Client: An arginine on a helix of my target, the ferredoxin subunit of anthranilate 1,2-dioxygenase from Blastopirellula, meets my antibody Fv through a salt bridge, a hydrogen bond and leucine packing.

The target is: MFVPLARREDLLPHEVLFRVCGEEWIGLYQLGGQVFAIDARCPHAGALLTRGEVCDGVLSCPIHHWRFRLSDGKYLDEDAPRHDLRMFPIRVVDGQIEVDLPEA

The starting Fv is: VH: EVKLQESGAELVKPGASVKLSCKASGYTFTDYTIDWVKQRPGQGLEWIGNIYPEDGYTNYNEKFKNKATLTVDTSSSTAYMQLSSLTSDDSAVYYCARTNDDLEGENFLTMDFWGQGTSVTVSS VL: DIVMTQSQKFMSTSVGDRVSITCKASQNISEVLSWYQQKPGKSPKPLIYWASKRFTGVPDRFTGSRSGTDFTLTISNVQSEDLADYFCEQGVKLPDTFGAGTKLELK

Structure prediction before any mutation:
């Protein structure tokens, strides 16, 4: 179900927006003008990924340095798809970022 | 009893360096981060950075990235902060504090125990 | 950086009063907001986490609440030991940031 979580204009370059919706913790990022929504919980130890550094489209977990490509959530430190970061589908409608979240 | 014991007050000259210590006891040192916070008289609190004792990984406030260096010695359960190239703007009380970064735990992202503070005075 | 704004630097009160200290975040941080108390010459002590949950040992007269990006620490039946500085803090994005503080003073 698509849920409006932020205005597109509020997501500035090099910033992240943090949202909690039900049991979902969401980080909203932009990369090259395109918006991405991630599960803000690191799949390793549950660290809050919105506290992590982003460099050249790669998000680094603030605890154990796990690295994820923001565009698709791919875990980059080894070939281990089970460690990929969960991503949420998004759309921008009338200046709103809507995110496809599981129904409560 | 959880306790963070900071080193004693420092009176230093401009341009020098100082290394502050924060000795932890009463808990498993590697289970929590150590955060460092600056407080100048009449001003608010500024987060300097934190360190994860398990692997020594650090995060710095950009404002302090060229000022502060955070380290730990896990064998003595002690965190350190070195402040370099001191100026009068560095005169402050410096706190260490423990933070729970476990999303499932109580007190998430809150500094639940603080040291007593170390006063640093930079004078010519 | 996320800016935490405490618009009132000082608040005057009397023992037994009810006071509310406010803090506004520059963006939505959900409920991930902490409140701290600091008495003169002492280190800060935590009061509230998750916007509204009290730390162990914090009296019931301290309550926290949220409305959007506006957070409120309410002290009912103010006691003389409650006269202190109060700071809010967010940690959802580094650097962690604090409000400038509100000093609660006796009239």
């Amino acid at each position: 179900m698509f849920v409006p979580l932020a205005r597109r204009e509020d997501l500035l370059p090099h910033e992240v927006l943090f949202r909690v919706c039900g049991e979902e913790w969401i980080g909203l990022y932009q990369l090259g003008g395109q918006v991405f929504a991630i599960d803000a919980r690191c799949p390793h130890a549950g660290a809050l990924l919105t506290r992590g550094e982003v460099c050249d489209g790669v998000l680094s977990c603030p605890i154990h340095h796990w690295r994820f490509r923001l565009s698709d959530g791919k875990y980059l430190d080894e070939d281990a798809p089970r460690h990929d970061l969960r991503m949420f589908p998004i759309r921008v409608v009338d200046g709103q970022i809507e995110v496809d979240l599981p129904e409560a | 009893e959880v306790k963070l014991q900071e080193s004693g007050a420092e009176l230093v000259k401009p341009g020098a360096s100082v290394k502050l210590s924060c000795k932890a006891s009463g808990y498993t040192f590697t289970d929590y981060t150590i955060d460092w916070v600056k407080q100048r008289p009449g001003q608010g609190l500024e987060w300097i950075g934190n360190i994860y004792p398990e692997d020594g990984y650090t995060n710095y406030n950009e404002k302090f990235k060229n000022k502060a260096t955070l380290t730990v010695d896990t064998s003595s359960s002690t965190a350190y902060m070195q402040l370099s190239s001191l100026t009068s703007d560095d005169s402050a009380v410096y706190y260490c504090a423990r933070t729970n970064d476990d999303l499932e735990g109580e007190n998430f992202l809150t500094m639940d125990f603080w040291g007593q503070g170390t006063s640093v005075t930079v004078s010519s | 950086d996320i800016v935490m704004t405490q618009s009132q630097k000082f608040m005057s009160t009397s023992v037994g009063d009810r006071v509310s200290i406010t803090c506004k975040a520059s963006q939505n941080i959900s409920e991930v907001l902490s409140w701290y108390q600091q008495k003169p010459g002492k280190s800060p002590k935590p009061l509230i986490y998750w916007a509204s949950k009290r730390f162990t040992g914090v009296p019931d007269r301290f309550t926290g609440s949220r409305s959007g990006t506006d957070f409120t620490l309410t002290i009912s039946n103010v006691q003389s030991e409650d006269l202190a500085d109060y700071f809010c803090e967010q940690g959802v994005k580094l650097p962690d940031t604090f409000g400038a503080g509100t000093k609660l003073e006796l009239k």

Consultant: That is Arg51. Numbering runs sequentially along each chain, and residues without a heavy-chain or light-chain label are the target's. Every structure and outcome here is a computed prediction, with no measurement behind it.

Client: Take light-chain Val92→Trp/Lys93→Leu. The valine touches Phe18 and Leu48, its backbone hydrogen-bonding to Thr50; the lysine touches Val16.

Consultant: The calculation strongly disfavors this mutant. No reliable binding arrangement emerges. Tryptophan may be too bulky, but neither swap is tested alone.

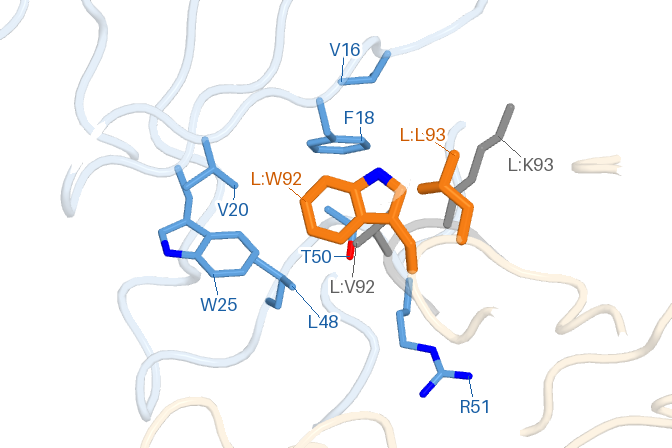
Light-chain Val92→Trp/Lys93→Leu near Val16, Phe18 and Thr50, with old side chains gray, new ones orange and target residues blue. Only one of the repeated predictions is pictured each time, with dashes for its possible hydrogen bonds; some don't hold up in repeat predictions, and the text doesn't count them.

Client: What about heavy-chain Phe108→Leu with light-chain Val92→His/Leu94→Val? The phenylalanine rests on Trp25 and Leu48, the valine on Phe18 and Leu48, the leucine on Arg51.

Consultant: Also strongly disfavored, with no dependable placement. Shrinking two nonpolar side chains and making another polar plausibly undermines the packing.

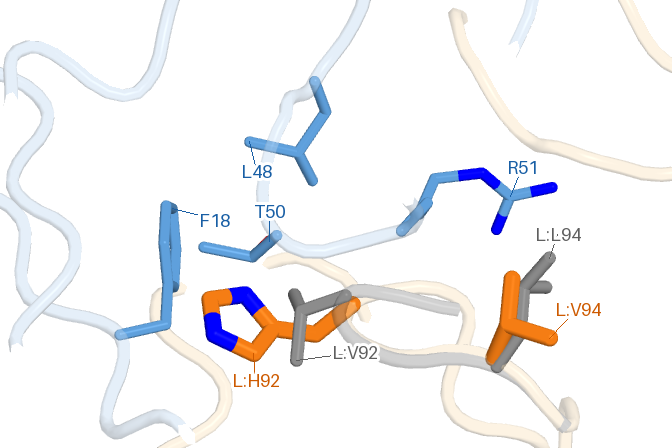
Light-chain Val92→His/Leu94→Val, overlaid on the earlier pose, near Phe18, Leu48 and Arg51.

Client: And heavy-chain Tyr52→Gln/Phe108→Tyr with light-chain Asp96→Ile? The tyrosine covers Pro62 and Ile63, the phenylalanine Trp25 and Leu48, and the aspartate pairs with Arg51.

Consultant: It is heavily disfavored, and its position is uncertain. Removing Arg51's charge partner is one likely cost.

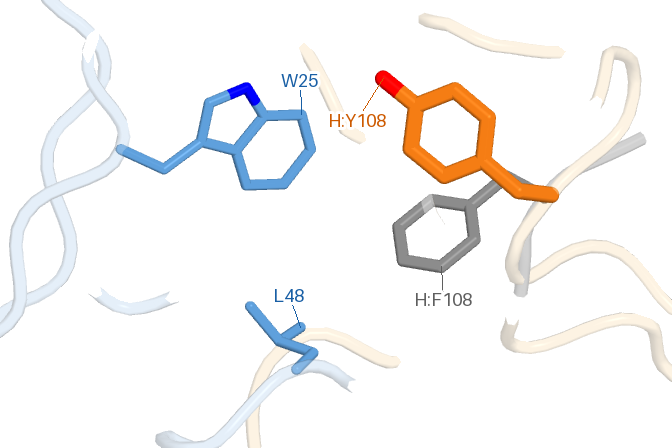
Heavy-chain Phe108→Tyr beside Trp25 and Leu48.

Client: Consider heavy-chain Tyr57→Val/Leu103→Phe. The tyrosine meets Pro62 and His65; the leucine meets Trp25, Arg41, Gly46 and Ala47.

Consultant: The calculation is essentially indifferent, so the start remains the incumbent. Valine trades Pro62 for Ile63, and phenylalanine keeps all but Ala47, suggesting comparable packing.

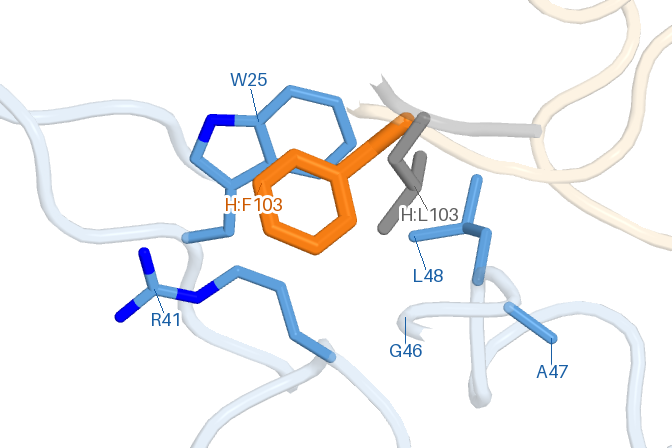
Heavy-chain Leu103→Phe among Trp25, Arg41 and Gly46.

Client: What of heavy-chain Tyr57→Asn with light-chain Gly91→Glu? That tyrosine lies on Pro62 and His65, and the glycine's backbone bonds to Arg51.

Consultant: About level, and not kept. Asparagine holds His65 and bonds to Ile63's backbone, perhaps offsetting the lost ring. Glutamate keeps the backbone bond without adding a salt bridge.

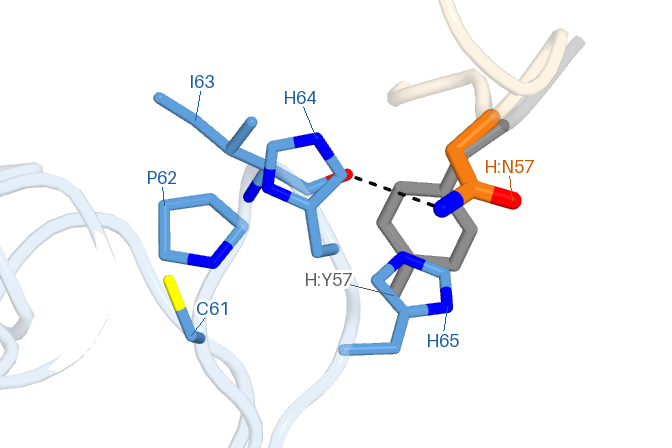
Heavy-chain Tyr57→Asn near Pro62, Ile63 and His65.

Client: Try heavy-chain Tyr52→Phe with light-chain Gly91→Ala, changing the ring on Pro62 and Ile63 and the glycine bonded to Arg51.

Consultant: This is favored and becomes the incumbent. Phenylalanine lies against Ile63 and His64, alanine keeps the backbone bond, and heavy-chain Leu109 takes over Leu48 from light-chain Val92. A less polar ring may suit Ile63, or alanine may steady its loop.

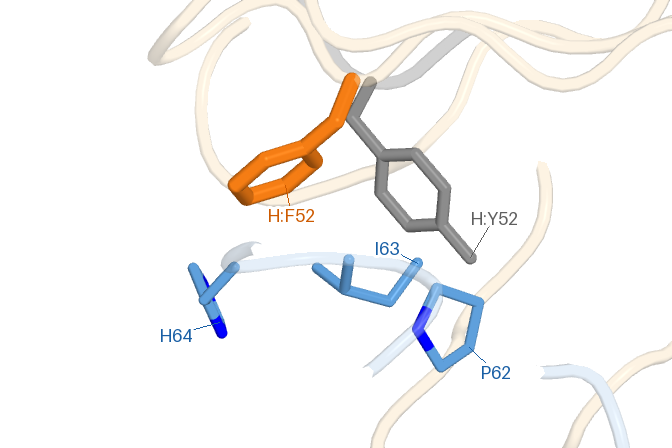
Heavy-chain Tyr52→Phe beside Pro62, Ile63 and His64.

Client: How does heavy-chain Thr33→Lys with light-chain Leu94→Ile fare? The threonine grazes Ile63; the leucine leans on Arg51.

Consultant: The calculation disfavors it. Lysine bonds to Pro62's backbone and isoleucine still meets Arg51, so the contacts leave this unexplained.

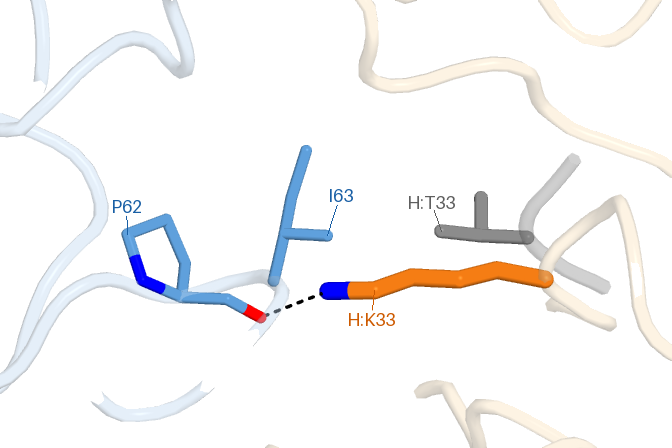
Heavy-chain Thr33→Lys near Pro62 and Ile63.

Client: And heavy-chain Leu109→Arg with light-chain Glu31→Asn? The leucine touches Leu48 and Arg51; the glutamate has no consistent partner.

Consultant: Strongly disfavored. The new arginine loses Leu48 and sits close to Arg51, while asparagine stays out of contact. Repulsion between positive charges is the likely cause.

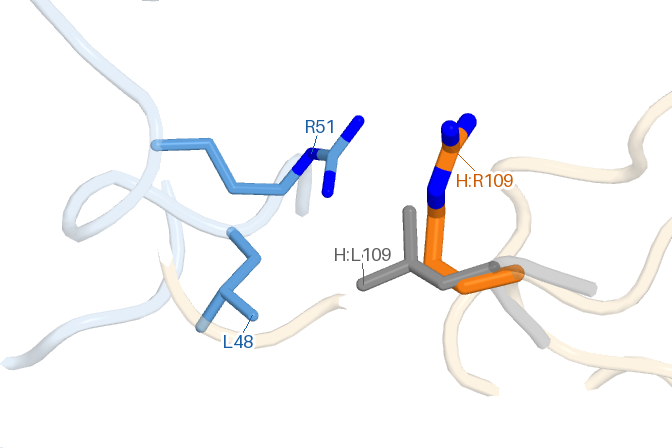
Heavy-chain Leu109→Arg beside Leu48 and Arg51.

Client: What about light-chain Ser30→Ala/Leu94→Val, where serine touches Phe18 and leucine Arg51?

Consultant: That mutant is disfavored. Both contacts persist and alanine adds Val20, so the cause is unclear. Valine, like isoleucine, branches near the backbone and may fit Arg51 less well.

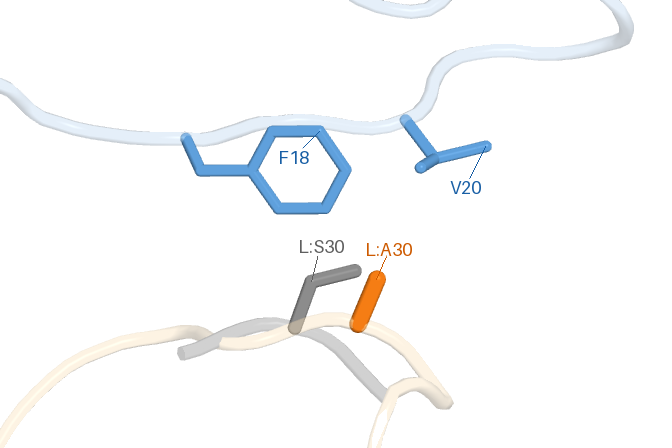
Light-chain Ser30→Ala near Phe18 and Val20.

Client: Take heavy-chain Tyr57→Pro/Asp102→Pro with light-chain Ser30→Gly. The tyrosine covers Pro62 and His65, the aspartate brushes Ala45, and the serine meets Phe18.

Consultant: It is disfavored by a wide margin. Heavy-chain Pro57 reaches only Ile63, glycine hardly reaches Phe18, and heavy-chain Leu103 loses Trp25 and Arg41. The prolines may distort their loops.

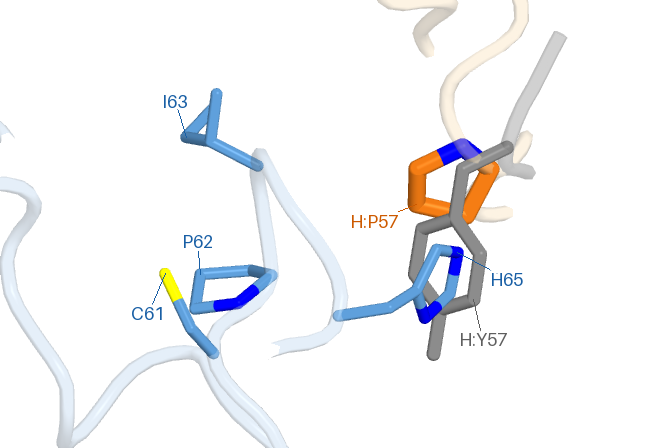
Heavy-chain Tyr57→Pro near Pro62, Ile63 and His65.

Client: And heavy-chain Phe52→Ile/Asn59→Phe with light-chain Ser30→Val? The phenylalanine contacts Ile63 and His64, the asparagine bonds to Pro62's backbone, and the serine touches Phe18.

Consultant: The calculation strongly disfavors it. Isoleucine loses His64, and the new phenylalanine abandons the bond to lie against Glu53. Valine adds Val20, but heavy-chain Phe108 leaves Trp25 and light-chain Val32 leaves Phe18. These losses probably outweigh new hydrogen bonds elsewhere.

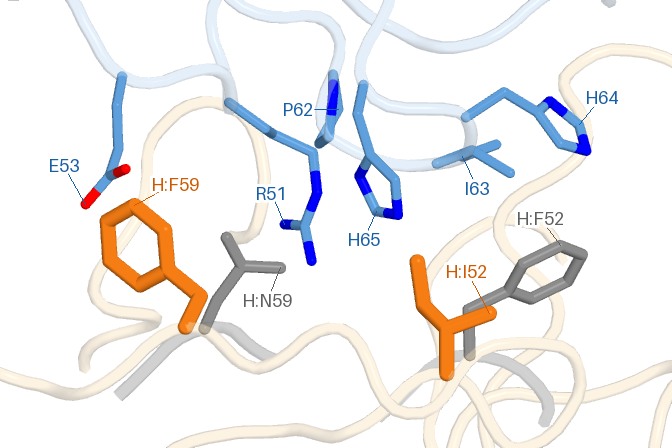
Heavy-chain Phe52→Ile/Asn59→Phe near Glu53, Pro62, Ile63 and His64.

Client: Consider heavy-chain Asp55→Asn/Leu103→Pro. The aspartate skims Ile63, His64 and His65; the leucine touches Trp25, Arg41 and Gly46.

Consultant: The calculation favors it, and both swaps carry forward. Asparagine bonds to Ile63's backbone, while proline keeps Trp25 and Gly46. An amide can donate a hydrogen bond where aspartate cannot, and proline may stiffen the loop; either could help.

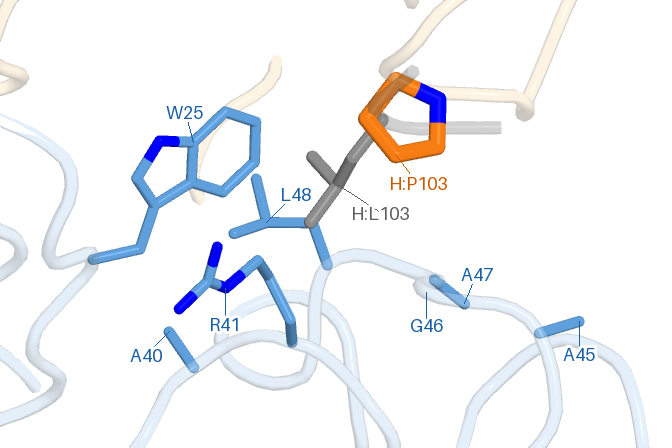
Heavy-chain Leu103→Pro among Trp25, Arg41 and Gly46.

Client: What of heavy-chain Asn50→His with light-chain Leu94→Tyr? The asparagine just reaches Arg51, which the leucine lies against.

Consultant: Heavily disfavored. Histidine stays marginal and tyrosine adds Pro62, but heavy-chain Leu109 loses Arg51 and heavy-chain Glu54 loses its bond to His64. The larger ring may shift the interface.

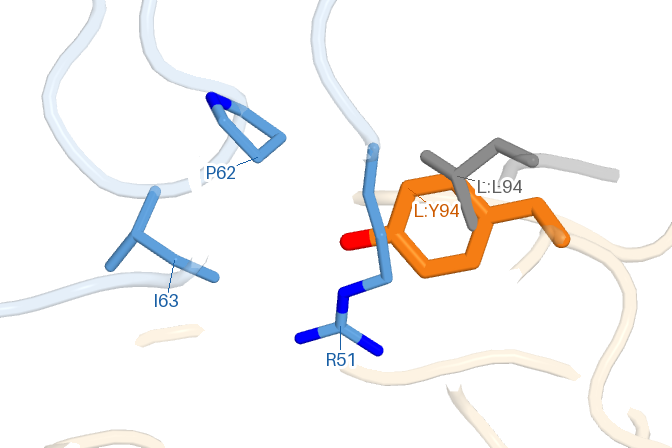
Light-chain Leu94→Tyr near Arg51, Pro62 and Ile63.

Client: Try heavy-chain Asn55→Asp with light-chain Ala91→Gly/Val92→Leu. The old residues hydrogen-bond to Ile63, Arg51 and Thr50 respectively, and valine also touches Phe18.

Consultant: This is disfavored. Aspartate loses the Ile63 bond, while the light-chain backbone bonds survive and leucine rests on Phe18 and Thr50. Undoing two adopted swaps may explain it, though leucine could contribute.

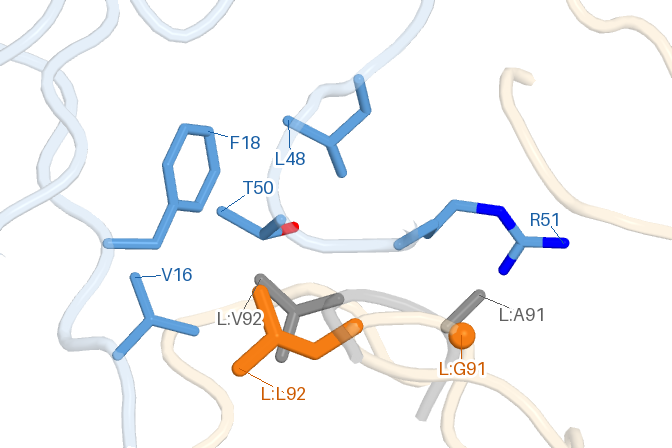
Light-chain Ala91→Gly/Val92→Leu near Phe18, Thr50 and Arg51.

Client: And light-chain Ala91→Leu/Asp96→Gly? Both old residues hold Arg51, by backbone bond and salt bridge respectively.

Consultant: The calculation strongly disfavors it and finds no trustworthy pose. Both mutants lacking this aspartate behave alike, suggesting the salt bridge matters, though neither isolates it.

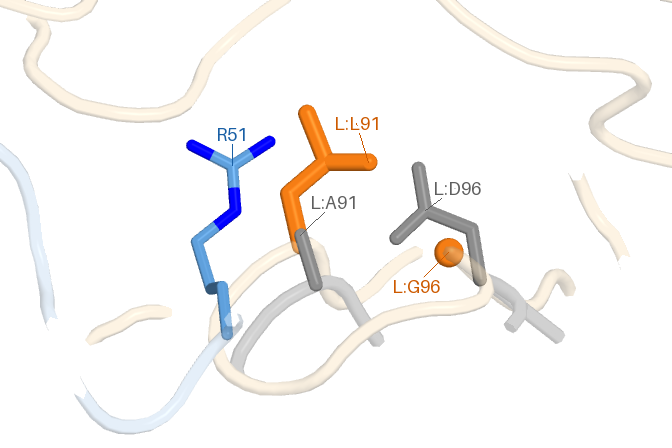
Light-chain Ala91→Leu/Asp96→Gly beside Arg51.

Client: What about light-chain Gln27→Val/Asn28→Trp/Leu94→Trp? Glutamine bonds to Val16's backbone, asparagine touches Arg19, and leucine touches Arg51.

Consultant: It is strongly disfavored. Valine loses contact, while the tryptophans keep the old partners and light-chain Trp94 adds Pro62. Light-chain Val92 loses its Thr50 bond, and heavy-chain Leu109 leaves Arg51, as it does with tyrosine here, again suggesting crowding.

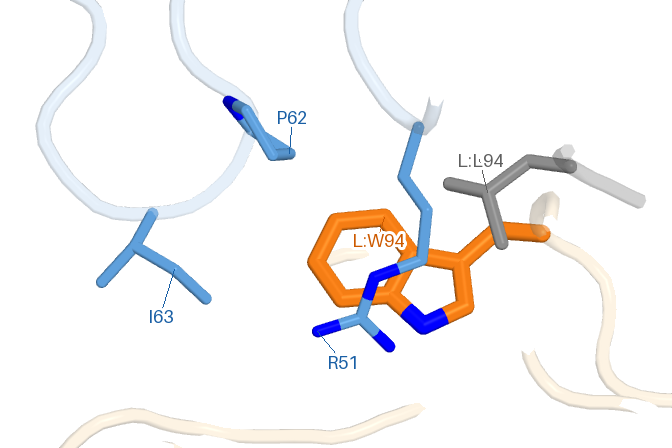
Light-chain Leu94→Trp near Arg51, Pro62 and Ile63.

Client: Consider heavy-chain Asp101→Tyr/Thr110→Val with light-chain Phe55→Ala. The aspartate touches Ile63; the others lack stable target contacts.

Consultant: Favored by the calculation, it becomes the incumbent. Tyrosine spans Ile63 and His64, and light-chain Trp50 gains Phe18. A ring probably suits Ile63 better than a charge does, although the other swaps, still out of contact, might act indirectly.

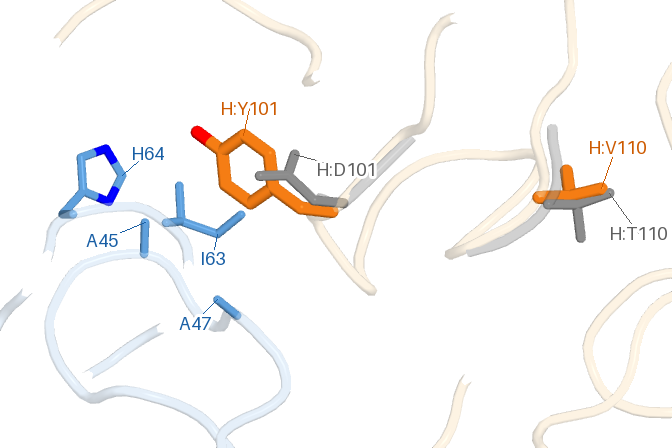
Heavy-chain Asp101→Tyr/Thr110→Val with Ala45, Ala47, Ile63 and His64.

Client: Which design comes out best overall?

Consultant: That incumbent, which the calculation strongly favors over the start, with a confidently predicted interface. It carries heavy-chain Tyr52→Phe/Asp55→Asn/Asp101→Tyr/Leu103→Pro/Thr110→Val and light-chain Phe55→Ala/Gly91→Ala.

Its sequence is: VH: EVKLQESGAELVKPGASVKLSCKASGYTFTDYTIDWVKQRPGQGLEWIGNIFPENGYTNYNEKFKNKATLTVDTSSSTAYMQLSSLTSDDSAVYYCARTNYDPEGENFLVMDFWGQGTSVTVSS VL: DIVMTQSQKFMSTSVGDRVSITCKASQNISEVLSWYQQKPGKSPKPLIYWASKRATGVPDRFTGSRSGTDFTLTISNVQSEDLADYFCEQAVKLPDTFGAGTKLELK

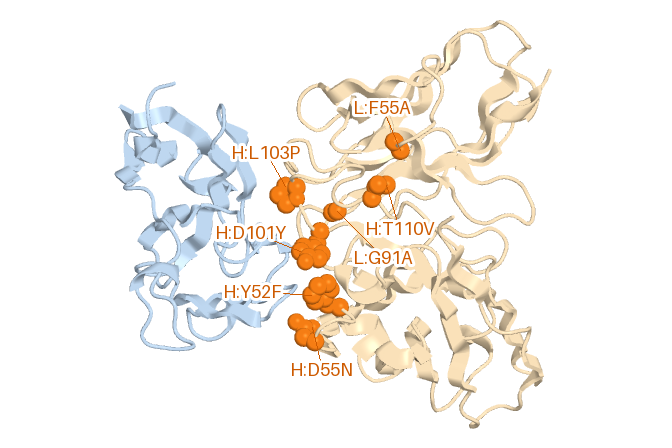
The final complex, target pale blue and binder pale orange, with side chains changed from the start as orange spheres.

Client: So what does this target want from a binder?

Consultant: Around Arg51, the predictions favor a negative charge from light-chain Asp96, a backbone hydrogen bond from light-chain Ala91, and nonpolar flanks from light-chain Leu94 and heavy-chain Leu109.

Along the loop from Pro62 to His65, they favor aromatic packing by heavy-chain Phe52 and Tyr101, with heavy-chain Asn55 and Asn59 bonding to the target's backbone and heavy-chain Glu54 to His64. Heavy-chain Tyr57 appears more replaceable.

Over Phe18 and Trp25, they favor nonpolar cover from light-chain Val32, Trp50 and Val92 and heavy-chain Pro103 and Phe108.

They disfavor mutants that remove Arg51's acidic partner, put a positive charge beside it, take away the ring at heavy-chain position 52, or replace light-chain Val92 or Leu94. Since the swaps come in groups, each single-position preference remains an inference.